Mutating a minibinder against NrdR

The starting design is an 86-residue helical minibinder that lays its first helix against helices of the target, the transcriptional repressor NrdR from Nitrosomonadales. All structures and binding effects described here are computed, and none has been checked by experiment.

Target sequence: MKCPFCGTDDTQVVDSRVNDEGNSIRRRRRCSECDKRFTTYESVELTLPQVVKQNGKREDFSRNKLHQSLSRALHKRPVPVEYIDQAIERIIQKVLAYGEKEITARELGEKTMKL

Starting binder sequence: GEEEEAIKLILFLAVIPEWADDDEEFVKALQDLFASSEGESYETVSKKVREVFYDYAARNGREEEYYFFFREALRRRRRRRRRRRQ

This is the structural model for those sequences.
Amino acid sequence: MKCPFCGTDDTQVVDSRVNDEGNSIRRRRRCSECDKRFTTYESVELTLPQVVKQNGKREDFSRNKLHQSLSRALHKRPVPVEYIDQAIERIIQKVLAYGEKEITARELGEKTMKL
Amino acid sequence: GEEEEAIKLILFLAVIPEWADDDEEFVKALQDLFASSEGESYETVSKKVREVFYDYAARNGREEEYYFFFREALRRRRRRRRRRRQ
């Protein structure tokens, strides 16, 4: 992996840890040239379906978009951030288990609300 | 538990804006409900949210879609209505 400080390709992993959920690997890296340290995260790349809106428009399924939508809905009665993260993970896992390239808002609701 | 009910409510709120195409009146109604719900259990808030959503769906001729979102809740309400009529 390229060093973000000096641009050399000579960096090495000095520590690796899997998060509590088992879905991300945190790696501490050290550059051999400039001796600086940095952290990288590794996770599985999965293809999320597009969301089909009521008007027929297709939009990418985005974790950031979900988080922004929830923040707007919850700004006057905040909930613990870990609850938001858990809910988003459940949605993503249900969407991935559905396994299609597209999902309507109706299908999304049906898959998530059966929990 | 209270945590599970909160997560279920958050799951619901994640999909509603997509379904309603960010309808301002509906989003406002949900936000006002949340602002006035301090101290209420997440189960109670969830029931109120479902009622607001049903009213919106019915006014817009979309009540069939509501049934798909809340099939268990609607089945419970229909069973309760039948018992009361008996």

Binder residues Ile7, Ile10, Leu11, Ala14 and Val15 cover a largely hydrophobic target surface that includes Leu70, Tyr83, Ala87, Ile91 and Leu108, while binder Glu4 forms a salt bridge with target Arg90. Farther along the binder, Phe34, Ser37, Glu40 and Tyr42 gather around Arg77 in a target loop. Each mutant is built from and compared with the reference, meaning the best design so far.

1. Problem: What does I7V+F34L do in the binder's first and second helices? Solution: The modelled interaction gets weaker, and the reference stays. Ile7 lies against target Tyr83 and Arg90, and Phe34 against target Arg77, but the mutant cannot be placed reliably. The smaller side chains may cover these residues less well, though neither mutation can be blamed individually.

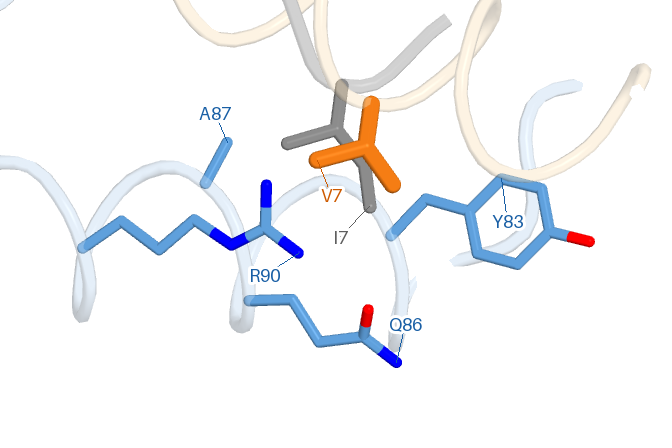
I7V beside target Tyr83, Gln86, Ala87 and Arg90, with the old side chain gray, the new one orange and target residues blue. The close-ups each come from a single predicted structure, whose polar contacts are dashed; the text counts only contacts that most of the models share.

2. Problem: How does E3D+S37Y fare? Solution: It comes out far behind in the prediction, with no dependable binding position. In the reference, Glu3 rests on target Tyr83 and the loop residue Ser37 hydrogen-bonds to target Arg77. Aspartate may be too short, or tyrosine too bulky to keep that bond, but their effects cannot be separated.

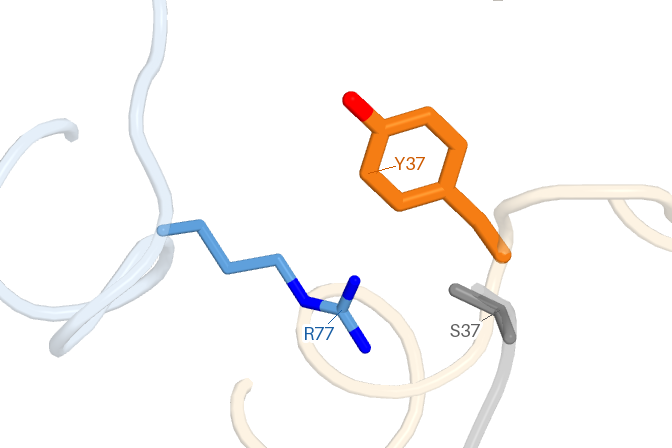
S37Y beside target Arg77.

3. Problem: What follows from E3L, near the start of the first helix? Solution: The modelled interaction becomes much weaker. Leucine could in principle take over the contact between Glu3 and target Tyr83, yet no clear arrangement emerges. This end of the helix may prefer a long polar side chain.

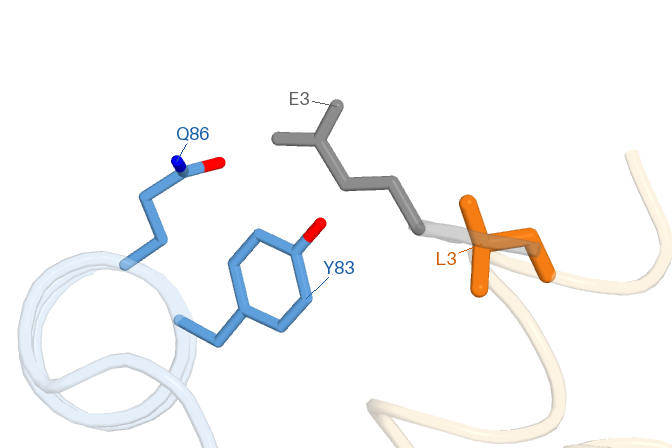
E3L overlaid on the reference pose, with target Tyr83 and Gln86.

4. Problem: How does Y42R in the third helix compare? Solution: The prediction puts it far behind. Tyr42 sits against target Arg77 and Val79, while the mutant's placement is uncertain. Losing the ring and bringing a positive charge near Arg77 could both be costly.

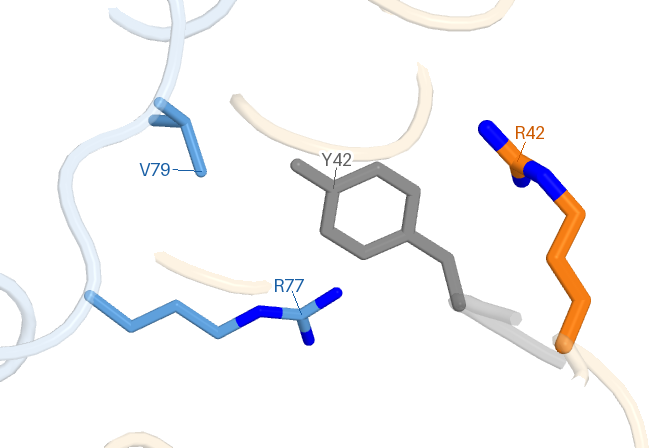
Y42R overlaid on the reference pose, with target Arg77 and Val79.

5. Problem: What happens with A6L in the first helix? Solution: The modelled interaction weakens sharply. Ala6 meets target Tyr83 with only a methyl group for a side chain. Leucine may crowd that ring, although there is no trustworthy mutant pose to confirm a clash.

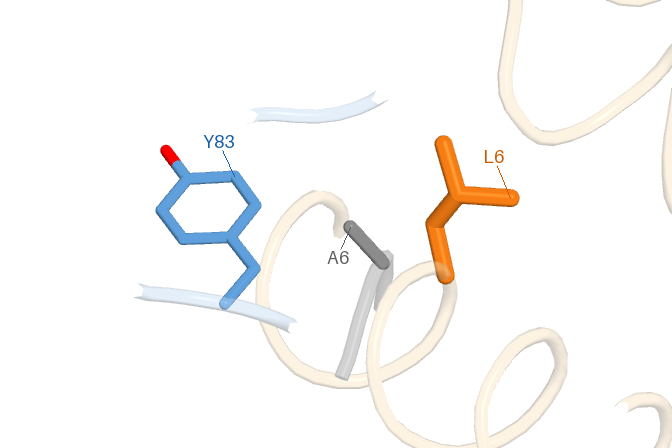
A6L overlaid on the reference pose, with target Tyr83.

6. Problem: Where does E3L+I10V land? Solution: It falls far behind in the prediction and lacks a reliable pose. Besides replacing Glu3 at target Tyr83, it shortens Ile10, which nestles among target Leu70, Val79, Tyr83, Ile84 and Ala87. Valine might leave a gap, but E3L alone already causes a large loss, so the effect of I10V is unknown.

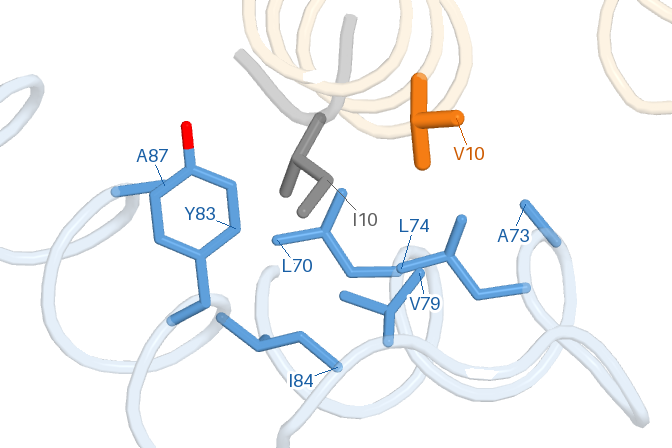
I10V among target Leu70, Val79, Tyr83, Ile84 and Ala87.

7. Problem: What is the effect of Y42F? Solution: The modelled interaction is much weaker, and the binder's position becomes uncertain. Phenylalanine keeps the ring that meets target Arg77 and Val79, dropping only the hydroxyl. Together with Y42R, this suggests a preference for tyrosine itself, which the packing contacts do not explain.

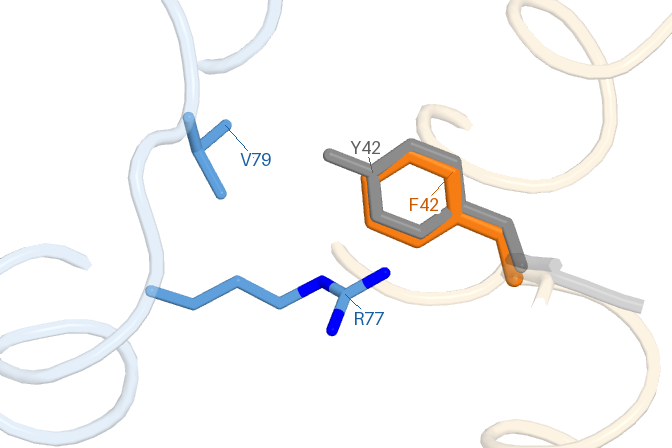
Y42F beside target Arg77 and Val79.

8. Problem: How does the design respond to I10K? Solution: It comes out far behind in the prediction, with no convincing placement. Ile10 occupies the nonpolar patch around target Leu70, Ile84 and Ala87. Burying lysine there would probably strip water from its charge without offering a partner in return.

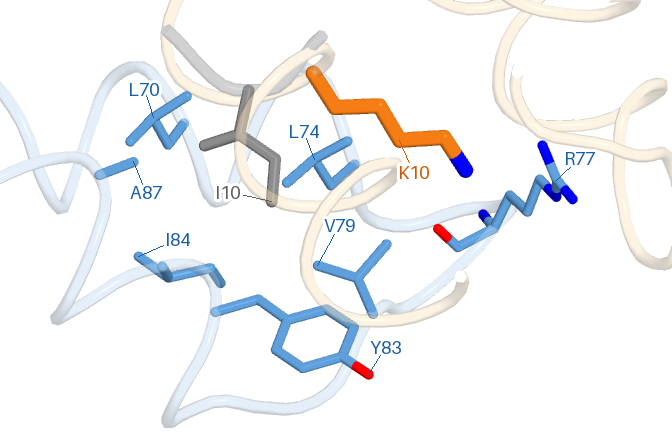
I10K overlaid on the reference pose, with target Leu70, Val79, Tyr83, Ile84 and Ala87.

9. Problem: What does W19S do, late in the first helix? Solution: It makes the modelled interaction much weaker. Trp19 only grazes target Gln54 and Ala105, and the mutant has no settled pose, so direct contacts explain little. The large ring may instead support the binder's own fold.

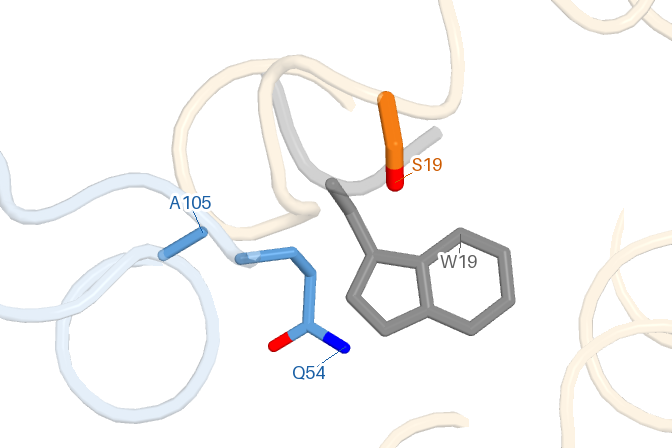
W19S overlaid on the reference pose, with target Gln54 and Ala105.

10. Problem: How does the loop mutation E40F turn out? Solution: In the prediction it trails far behind the reference, still the starting design. Glu40 makes a backbone hydrogen bond with target Arg77, which phenylalanine could in principle keep, but the mutant cannot be positioned with confidence. A bulky hydrophobic residue may alter the loop's shape.

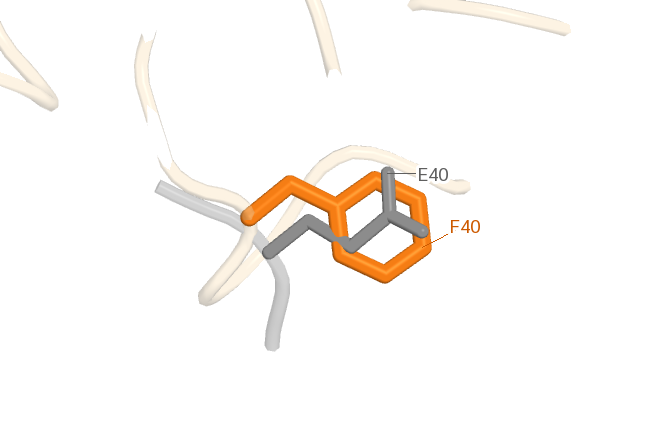
E40F overlaid on the reference pose, with no target residue close enough to draw.

11. Problem: What comes of L11I+E24P? Solution: The modelled interaction gets much stronger, and this mutant becomes the reference. Ile11 keeps leucine's contacts with target Ala87, Arg90 and Ile91 and adds Thr112. Nearby, binder Phe12, Val15 and Ile16 gain contacts with target Leu115, Ile91 and Met113, respectively. Isoleucine branches closer to the backbone, which may seat the first helix more snugly. Position 24, in the second helix, makes no steady target contact before or after, and this mutant alone cannot divide the credit.

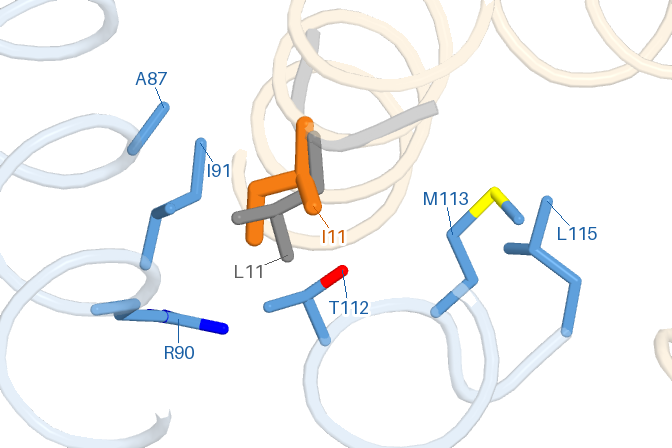
L11I among target Ala87, Arg90, Ile91, Thr112, Met113 and Leu115.

12. Problem: How does R62Y in the fourth helix perform? Solution: It comes out far behind in the prediction and is dropped. Arg62 merely brushes target Gln54, and the tyrosine mutant has no reliable placement. So slight a contact does not account for the size of the loss.

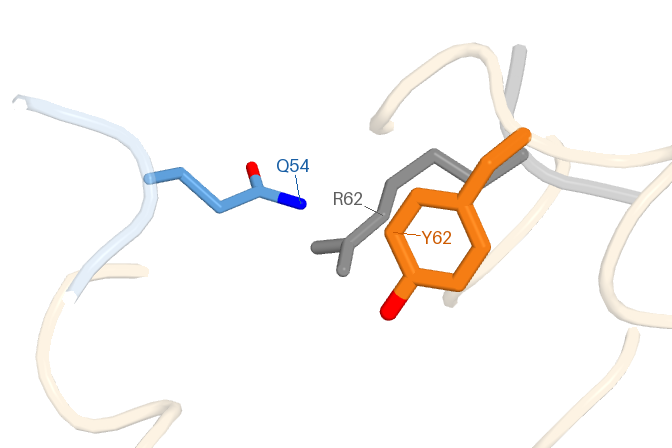
R62Y overlaid on the reference pose, with target Gln54.

13. Problem: What happens with I11L, leaving binder Pro24 in place? Solution: The modelled interaction gets much weaker, so Ile11 stays. Leucine still meets target Ala87, Arg90 and Ile91 but loses Thr112, and the contacts recently gained by binder Phe12, Val15 and Ile16 disappear. New packing elsewhere, on target Ala73, Leu74 and Ile84, does not compensate. This isolates Ile11 as important, probably through shape, since the two side chains are isomers. Whether Pro24 also helps remains open.

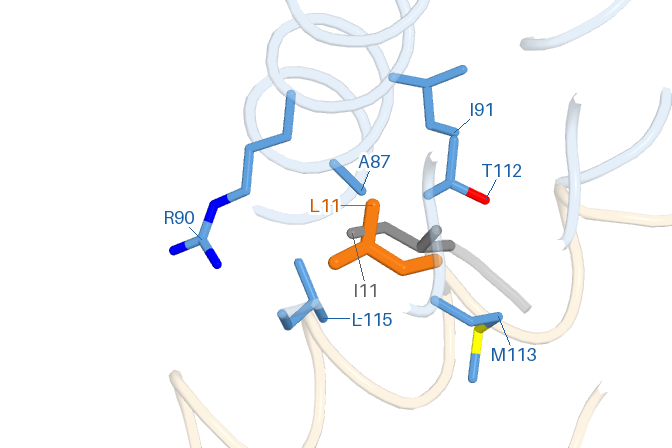
I11L among target Ala87, Arg90, Ile91, Thr112, Met113 and Leu115.

14. Problem: Where does I7F in the first helix stand? Solution: The prediction places it far behind the reference. Ile7 touches target Tyr83, Gln86, Ala87 and Arg90, whereas Phe7 keeps only Gln86 and Arg90. Binder Glu3 switches its hydrogen bond from target Gln86 to Tyr83, and Arg90 loses both its salt bridge with binder Glu4 and its packing with Ile11. Despite new contacts elsewhere with target Ala73, the ring appears too bulky for this site.

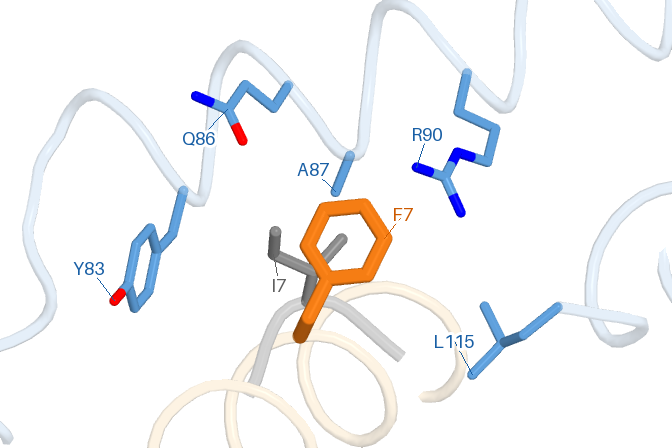
I7F beside target Tyr83, Gln86, Ala87, Arg90 and Leu115.

15. Problem: What does P17I do within the first helix? Solution: It comes out far ahead in the prediction and becomes the reference, retaining L11I+E24P. Pro17 only skims target Ser69, and Ile17 is similarly light on Ser69 and Ala73. Elsewhere, binder Ile10 trades target Val79 for Ile84, Val15 trades target Ile91 for Gly109, Leu13 gains target Leu74, and Phe12 loses target Leu115. Proline cannot donate a helical backbone hydrogen bond, so replacing it may regularize the helix and improve how its neighbours sit.

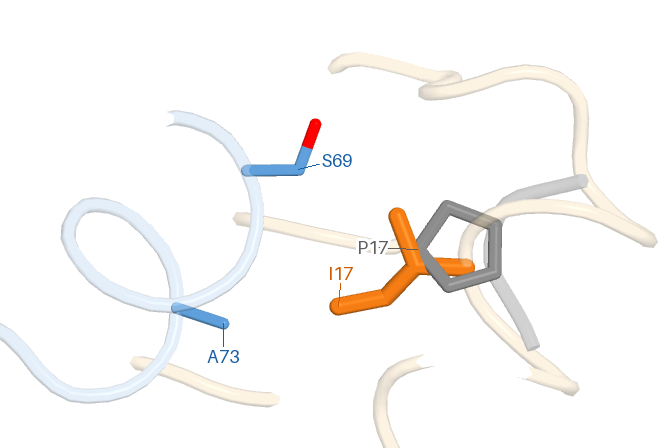
P17I near target Ser69 and Ala73.

16. Problem: How does Q31Y in the second helix compare? Solution: The modelled interaction is much weaker, and the reference is kept. Gln31 lies against target Arg72 and Ala73 and hydrogen-bonds to the Arg72 backbone, whereas Tyr31 holds no steady contact. The first helix gains some packing, but binder Glu18 loses its salt bridge with target Lys53, and Val15 leaves target Met113. Glutamine's flexible amide probably reaches the backbone in a way that a rigid ring cannot.

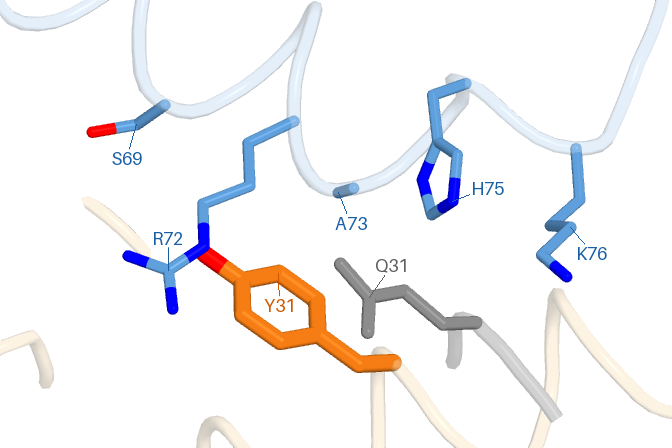
Q31Y near target Ser69, Arg72, Ala73, His75 and Lys76.

The best design overall carries L11I+P17I+E24P. Its interface is confidently modelled, and it comes out far ahead of the starting design in the prediction.

Final binder sequence: GEEEEAIKLIIFLAVIIEWADDDPEFVKALQDLFASSEGESYETVSKKVREVFYDYAARNGREEEYYFFFREALRRRRRRRRRRRQ

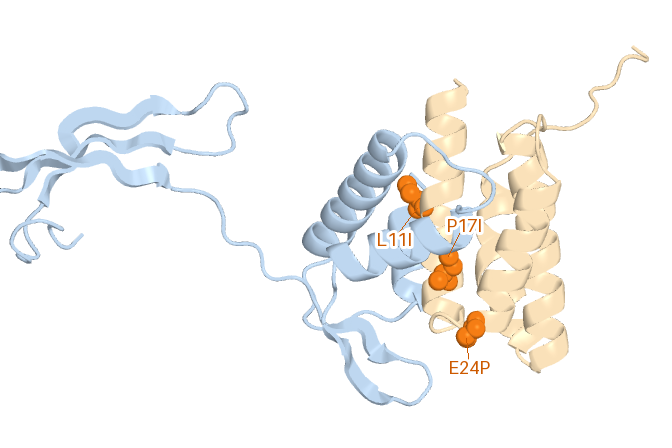
The whole final complex, with the target pale blue, the binder pale orange and the side chains changed by L11I+P17I+E24P as orange spheres.

Against this target, the predictions favor a first helix with a closely fitted hydrophobic face. Binder Ile7, Ile10 and Ile11 carry its centre, against target Leu70, Tyr83, Ala87, Arg90, Ile91 and Thr112, supported by binder Phe12, Leu13, Ala14 and Val15. Alanine is preferred to leucine at position 6, isoleucine to leucine at 11, and isoleucine to proline at 17.

Around that face, the favored design offers polar partners to a basic target surface. Binder Glu4 pairs with target Arg90, Glu18 and Asp21 with target Lys53, and Asp22 with target Lys65 and Arg72, although no mutant tests these acidic residues directly. Binder Glu3 hydrogen-bonds to target Gln86, Gln31 to the backbone of target Arg72, and Ser37 and Glu40 to target Arg77. The binder's aromatic Phe34 and Tyr42 lie against the same target loop.

The predictions argue against a charge at binder position 10, extra bulk at 6 or 7, and the tested hydrophobic or aromatic replacements for Glu3, Gln31 and Glu40. They also favor keeping binder Trp19, Tyr42 and Arg62, whose apparent importance exceeds what their contacts explain.